Tuning a minibinder against a polyketide cyclase

The target is a polyketide cyclase from Streptomycetaceae, possibly just one domain of it. The site is a largely hydrophobic helical stretch, together with neighbouring loops and part of a strand.

Target sequence: MQWKTRIGVAASPDALWKVVAEVERWPEFIATMRRVEPLDDRELGPGSLVLIAQPRMPVLRWRITEWTPGRSFTWQSTSAGVTTTATHAVAPADGGSALTLGVGQTGFLAPLVGLLTGRQTRRYVEIEAMSTKSRAEESA

Starting binder, 69 residues: MSAEEAREVKREIKRGLADLRRKYRARLGEAADAIYDRFLALAESWDFDEEQREIFLDAFEAYLRRYRQ

A model of the two together, with the target as the first chain:
Amino acid sequence: MQWKTRIGVAASPDALWKVVAEVERWPEFIATMRRVEPLDDRELGPGSLVLIAQPRMPVLRWRITEWTPGRSFTWQSTSAGVTTTATHAVAPADGGSALTLGVGQTGFLAPLVGLLTGRQTRRYVEIEAMSTKSRAEESA
Amino acid sequence: MSAEEAREVKREIKRGLADLRRKYRARLGEAADAIYDRFLALAESWDFDEEQREIFLDAFEAYLRRYRQ
Repeated sequence: MQWKTRIGVAASPDALWKVVAEVERWPEFIATMRRVEPLDDRELGPGSLVLIAQPRMPVLRWRITEWTPGRSFTWQSTSAGVTTTATHAVAPADGGSALTLGVGQTGFLAPLVGLLTGRQTRRYVEIEAMSTKSRAEESA
Repeated sequence: MSAEEAREVKREIKRGLADLRRKYRARLGEAADAIYDRFLALAESWDFDEEQREIFLDAFEAYLRRYRQ
């Protein structure tokens, strides 16, 4: 399964990135993020581990695989033979900036997981996108 | 869905997986066990509802029927 969404944000790219990058604060404004906990005693970057708890999902450890300050980051989690990759990108756009969130799944049971949970996954990503937009615009 | 309902559905899924594993083991031998282990791990990781339970068990049986050693 692979799915992506892009929305416009009435805030500068730098303001949007600040909201995106402070992942430990996501539970303050994203209803589907019960817990987001960096597991290392250092700034986030490639190799960093972050624990995330969401409703109706396993508690997962996400490893950052790409970290480009001001622009994007990617992390991956593997559970029960399914690897989920989530991408977060910030770009300039008319009216301020644009947020692009993507999710992809691979592995032995990925087609089945996509069938069973794809609607929930897309819904959670949409909530994340809209909540992040709202938070960034409040700070603008 | 309540935590109690989620536990009930999970028990039903595990029972269904065990029943189907047993049904297909005569033909598939240890391959049925290996496929069962993967589906069981997924079932333990997610809280499915009744509709998802039906889809999940149907998918498991379809996989067992089509499996070639």

The target's helical stretch supplies Leu112, Val113, Leu115, Leu116 and Thr117, its loops supply Pro58, Ala80, Phe108 and Leu109, and the strand adds Ser79. All structures and outcomes here are model predictions, and none has been checked by experiment. Every edit is in the binder, and each mutant is compared with the parent sequence, meaning the best design so far. The starting binder cannot be placed on the target with confidence.

Mutant 1: p.Asp47Asn/p.Ile55Val. Asp47 lies in a loop and Ile55 in helix 3, and neither has contacts that can be assigned. The mutant comes out level in the prediction and is not kept. Removing a charge and a methyl group leaves its placement just as uncertain.

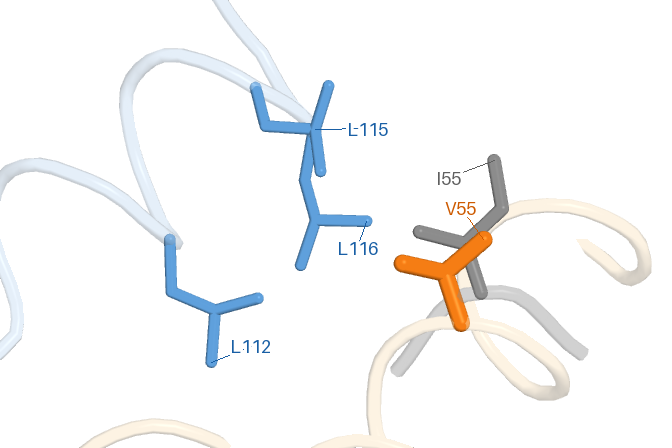
The p.Ile55Val edit near target Leu112, Leu115 and Leu116, with the old side chain in gray, the new one in orange and target residues in blue. In every panel, a dashed line is a polar contact in that particular model; some don't hold up in repeat predictions, and the text doesn't count them.

Mutant 2: p.Asp49Arg. This reverses the charge of a loop residue with no established partner. By the score it is a tie, so the parent sequence stays. There is still no dependable model of the complex.

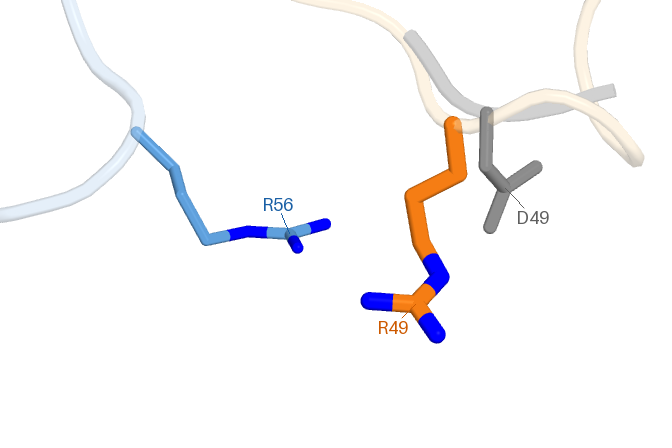
The p.Asp49Arg edit with target Arg56.

Mutant 3: p.Asp49Gln/p.Gln52Asp. A negative charge moves from the loop into helix 3, with neither original residue reliably placed against the target. This one comes out behind in the prediction and is dropped. Its docking is also unresolved, so contacts cannot explain the loss.

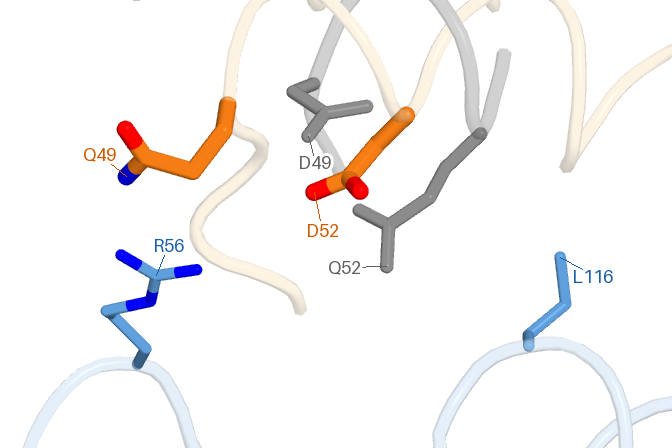
The p.Asp49Gln/p.Gln52Asp edits with target Arg56 and Leu116.

Mutant 4: p.Leu42Val. Leu42, in helix 2, has no definable target contacts. The mutant is far superior by the score and becomes the parent sequence. A confident interface appears, with Val42 nestled against target Leu109 and Val113. Valine is still hydrophobic but shorter than leucine, which plausibly lets helix 2 settle closer to the target.

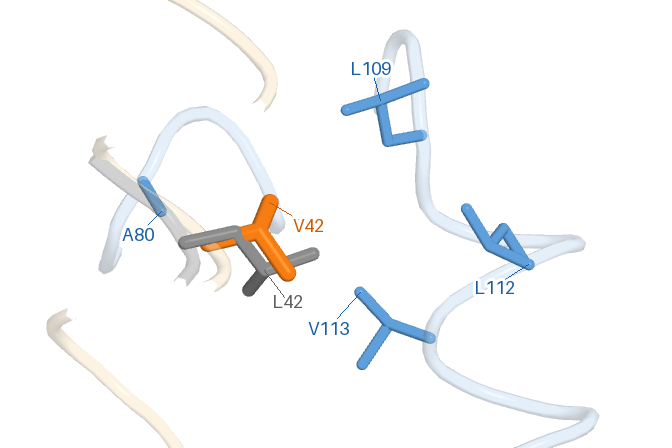
The p.Leu42Val edit with target Ala80, Leu109, Leu112 and Val113.

Mutant 5: p.Arg38Asn/p.Phe56Trp. Arg38, in helix 2, lies against target Phe108, while Phe56, in helix 3, rests on target Leu112 and Leu116. The pair comes out far behind in the prediction and is discarded. The binder no longer has a well-defined position. Asparagine may be too short to cover the target's ring, or tryptophan too bulky for the leucines, but the two effects cannot be separated.

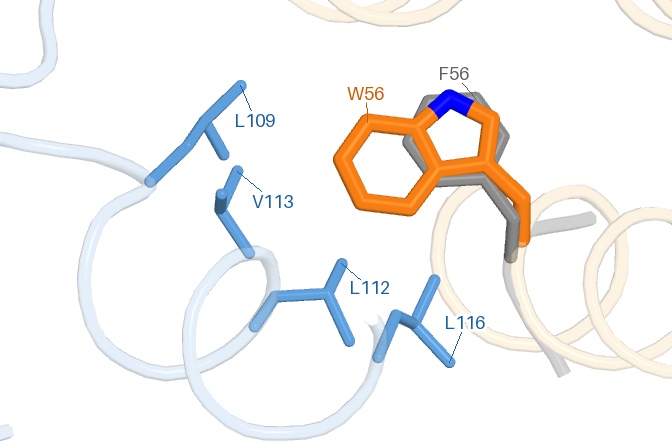
The p.Phe56Trp edit with target Leu109, Leu112, Val113 and Leu116.

Mutant 6: p.Arg38Pro/p.Val42Thr. In the parent sequence, Arg38 touches target Phe108, and Val42 touches target Leu109 and Val113. The mutant is inferior by the score and is not kept. Pro38 still meets Phe108, Thr42 trades the hydrophobic contacts for a hydrogen bond to the backbone of target Ala80, and binder Trp46 picks up target Met57. Proline could be straining the helix, or threonine's hydroxyl could suit this greasy spot poorly.

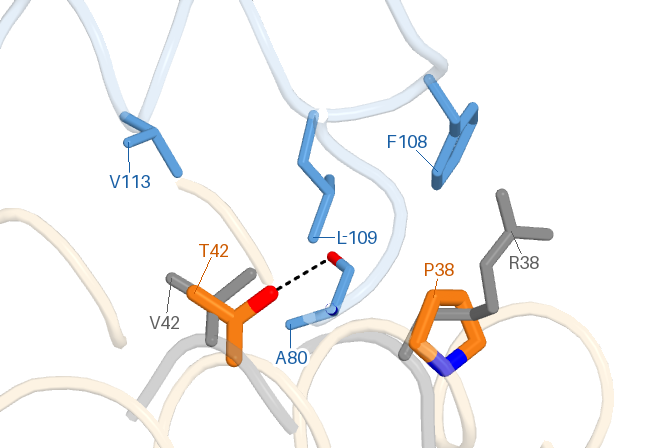
The p.Arg38Pro/p.Val42Thr edits with target Ala80, Phe108, Leu109 and Val113.

Mutant 7: p.Arg38Lys. The arginine lying on target Phe108 is swapped for the other long, basic residue. The prediction puts the two about even, and Arg38 stays for now. Lysine keeps the contact, probably because either flexible chain can lay its methylene groups along the ring.

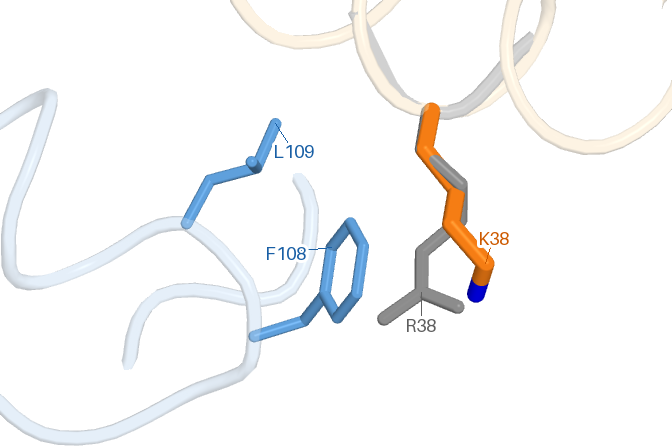
The p.Arg38Lys edit with target Phe108 and Leu109.

Mutant 8: p.Phe39Tyr. Phe39, in helix 2, sits against target Leu109 and Leu112. Tyrosine comes out ahead in the prediction and is carried forward. It touches the same leucines, with no hydrogen bond to the target seen for its hydroxyl, so the contacts leave the gain unexplained.

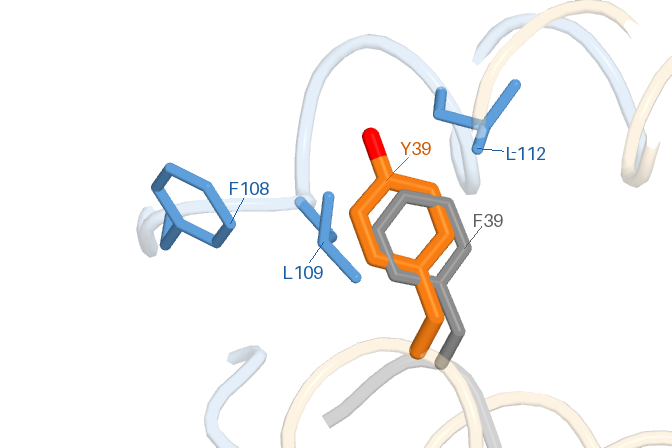
The p.Phe39Tyr edit with target Phe108, Leu109 and Leu112.

Mutant 9: p.Ile55Val. In the current parent sequence, Ile55 leans on target Leu116. The score shows no real difference, so isoleucine remains. Valine also reaches Leu116, suggesting that the extra methyl group contributes little.

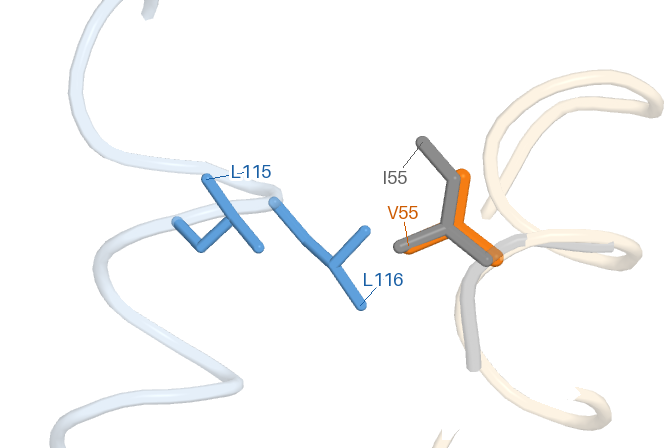
The p.Ile55Val edit with target Leu115 and Leu116.

Mutant 10: p.Phe56Tyr. This adds a hydroxyl to the ring resting on target Leu112 and Leu116. The mutant comes out level in the prediction and is set aside. Tyr56 holds both contacts, although binder Tyr39 loses touch with Leu112. The site seems to accommodate the hydroxyl without benefiting from it.

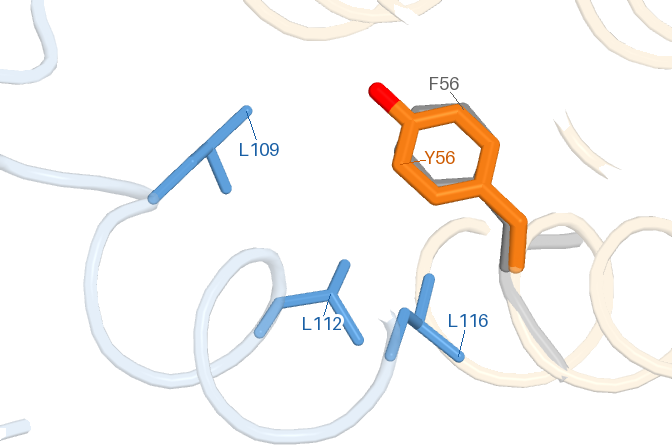
The p.Phe56Tyr edit with target Leu109, Leu112 and Leu116.

Mutant 11: p.Tyr39Leu. A branched aliphatic side chain replaces the ring that contacts target Leu109 and Leu112. By the score this is far inferior, and Tyr39 is retained. The model can no longer settle on a binding position. Since phenylalanine and tyrosine both support an interface, the likely requirement is a broad, flat ring, beyond hydrophobicity alone.

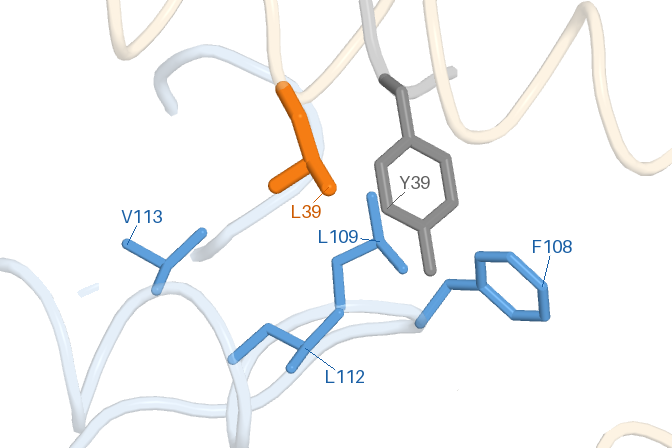
The p.Tyr39Leu edit with target Phe108, Leu109, Leu112 and Val113.

Mutant 12: p.Arg38Lys/p.Ser45Ala. Arg38 lies on target Phe108, and Ser45, also in helix 2, hydrogen-bonds to target Ser79. The combination is superior by the score, and both edits enter the parent sequence. Lys38 keeps Phe108, while Ala45 gives up the hydrogen bond and only grazes target Pro58, Ser79 and Ala80. Lysine alone was neutral in mutant 7, which points to alanine, though that test used an earlier parent sequence. Alanine's stronger helix preference may outweigh the lost bond.

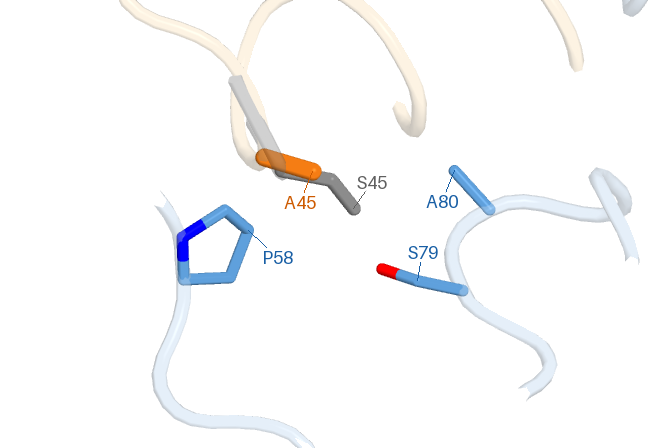
The p.Ser45Ala edit with target Pro58, Ser79 and Ala80.

Mutant 13: p.Ile35Leu. Ile35, in helix 2, has no lasting contact with the target. The result is a draw by the score, and the edit is left out. Leu35 does reach target Phe108, but that residue already has partners, so another may add little.

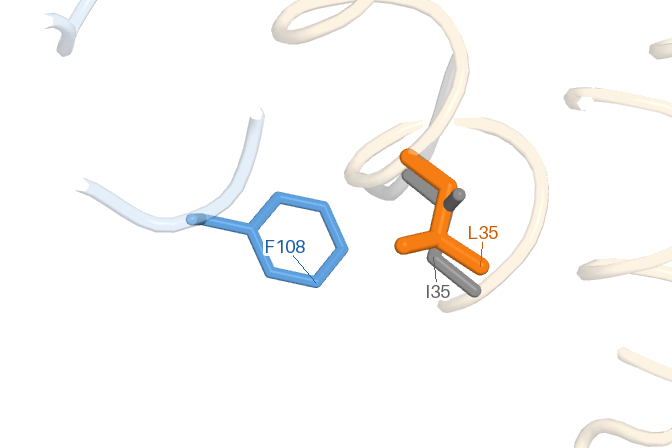
The p.Ile35Leu edit with target Phe108.

Mutant 14: p.Asp58Arg. Binder Asp58, in helix 3, does not consistently touch the target. Reversing its charge leaves the prediction about where it was, so aspartate stays. Arginine finds no regular partner either, as expected for a position outside the interface.

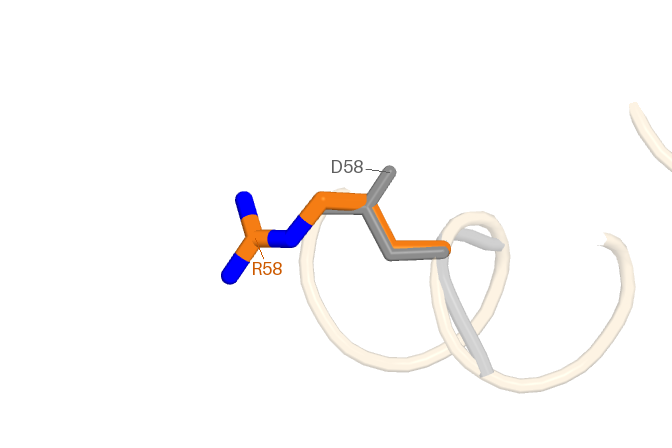
The p.Asp58Arg edit, with no target residue near enough to draw.

Mutant 15: p.Ala41Arg/p.Phe48Leu. Ala41, in helix 2, meets target Ala80, and the loop residue Phe48 rests on target Leu116. The mutant comes out far behind in the prediction and is rejected. Both new residues keep the same partners, so the contacts alone do not account for the drop. Arginine might crowd Ala80, or leucine might cover Leu116 less fully than a ring does.

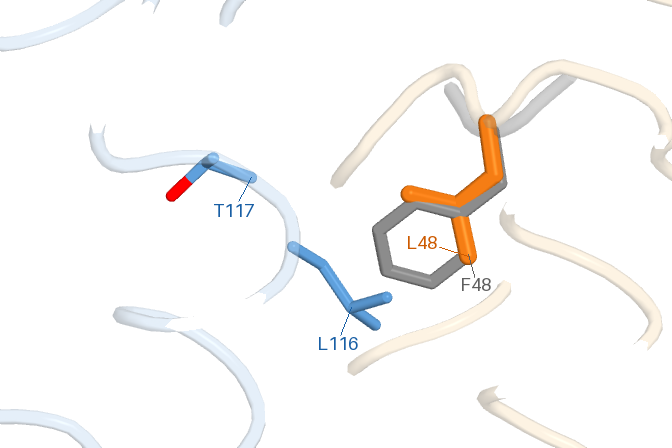
The p.Phe48Leu edit with target Leu116 and Thr117.

Mutant 16: p.Ala31Lys/p.Trp46Tyr. Ala31, in helix 2, has no persistent target contact, while the loop residue Trp46 lies against target Val113. The score rates the pair on a par with the parent sequence, which is unchanged. Lys31 also stays clear, and Tyr46 touches target Pro58 and Thr117 as well as Val113. Either ring appears workable, and the added contacts bring no evident gain.

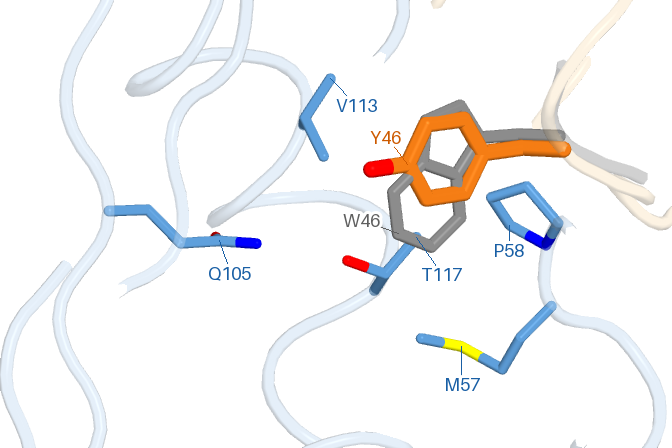
The p.Trp46Tyr edit with target Met57, Pro58, Gln105, Val113 and Thr117.

Mutant 17: p.Lys38Tyr. An aromatic side chain replaces the lysine lying on target Phe108. It is inferior by the score, so lysine stays. Tyr38 still contacts Phe108, leaving no obvious cause. A rigid ring may fit less easily than flexible lysine or arginine, or the positive charge may matter.

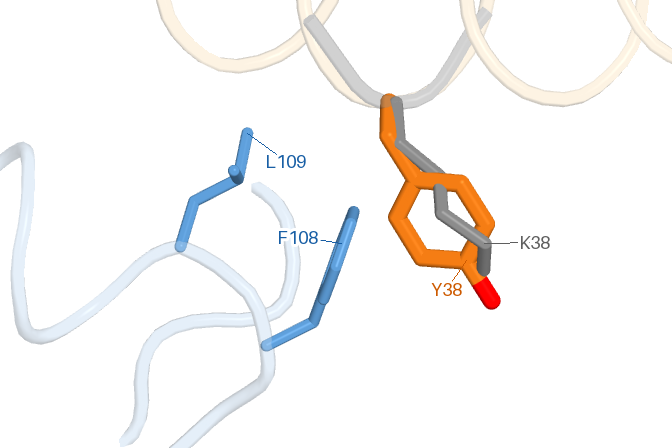
The p.Lys38Tyr edit with target Phe108 and Leu109.

The best design overall is mutant 12, which carries p.Arg38Lys/p.Phe39Tyr/p.Leu42Val/p.Ser45Ala. It comes out far ahead of the starting binder in the prediction, with a confidently modelled interface.

Final sequence: MSAEEAREVKREIKRGLADLRRKYRARLGEAADAIYDKYLAVAEAWDFDEEQREIFLDAFEAYLRRYRQ

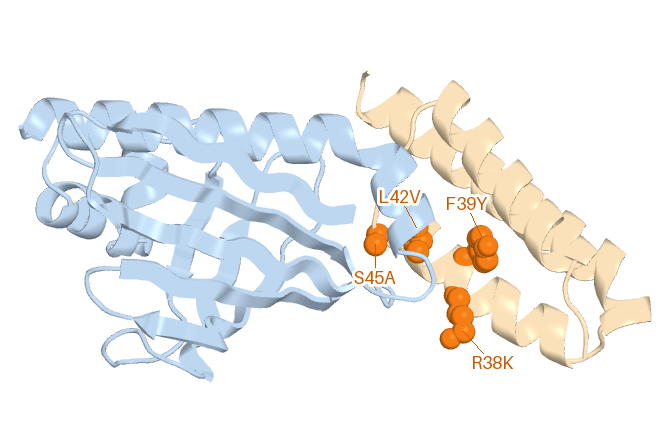
The whole final complex, with the target in pale blue, the binder in pale orange and side chains that differ from the start as orange spheres.

For this target, the predictions favor a hydrophobic face built from helix 2, helix 3 and the loop between them. The clearest preferences are compact, nonpolar valine at binder position 42, against target Leu109 and Val113, and an aromatic ring at 39, preferably tyrosine, against target Leu109 and Leu112. Binder Phe56 (or tyrosine) and Ala59 also cover Leu112. Target Leu116 is surrounded by binder Phe48, Ile55 (or valine), Phe56 and Gln52, which also hydrogen-bonds to its backbone.

Around that core, the models favor lysine or arginine at binder position 38, which shares target Phe108 with binder Tyr63. They accept tryptophan or tyrosine at 46, on target Val113, and the best design has small alanines at 41 and 45, near target Ala80.

On the predicted evidence, avoid leucine at binder positions 39 and 42 and tyrosine at 38. Be wary of p.Arg38Asn/p.Phe56Trp, p.Arg38Pro/p.Val42Thr, p.Ala41Arg/p.Phe48Leu and p.Asp49Gln/p.Gln52Asp, although the blame within each pair is unresolved. An extra contact or hydrogen bond does not by itself improve predicted binding, and the fit of the central side chains appears to count for more.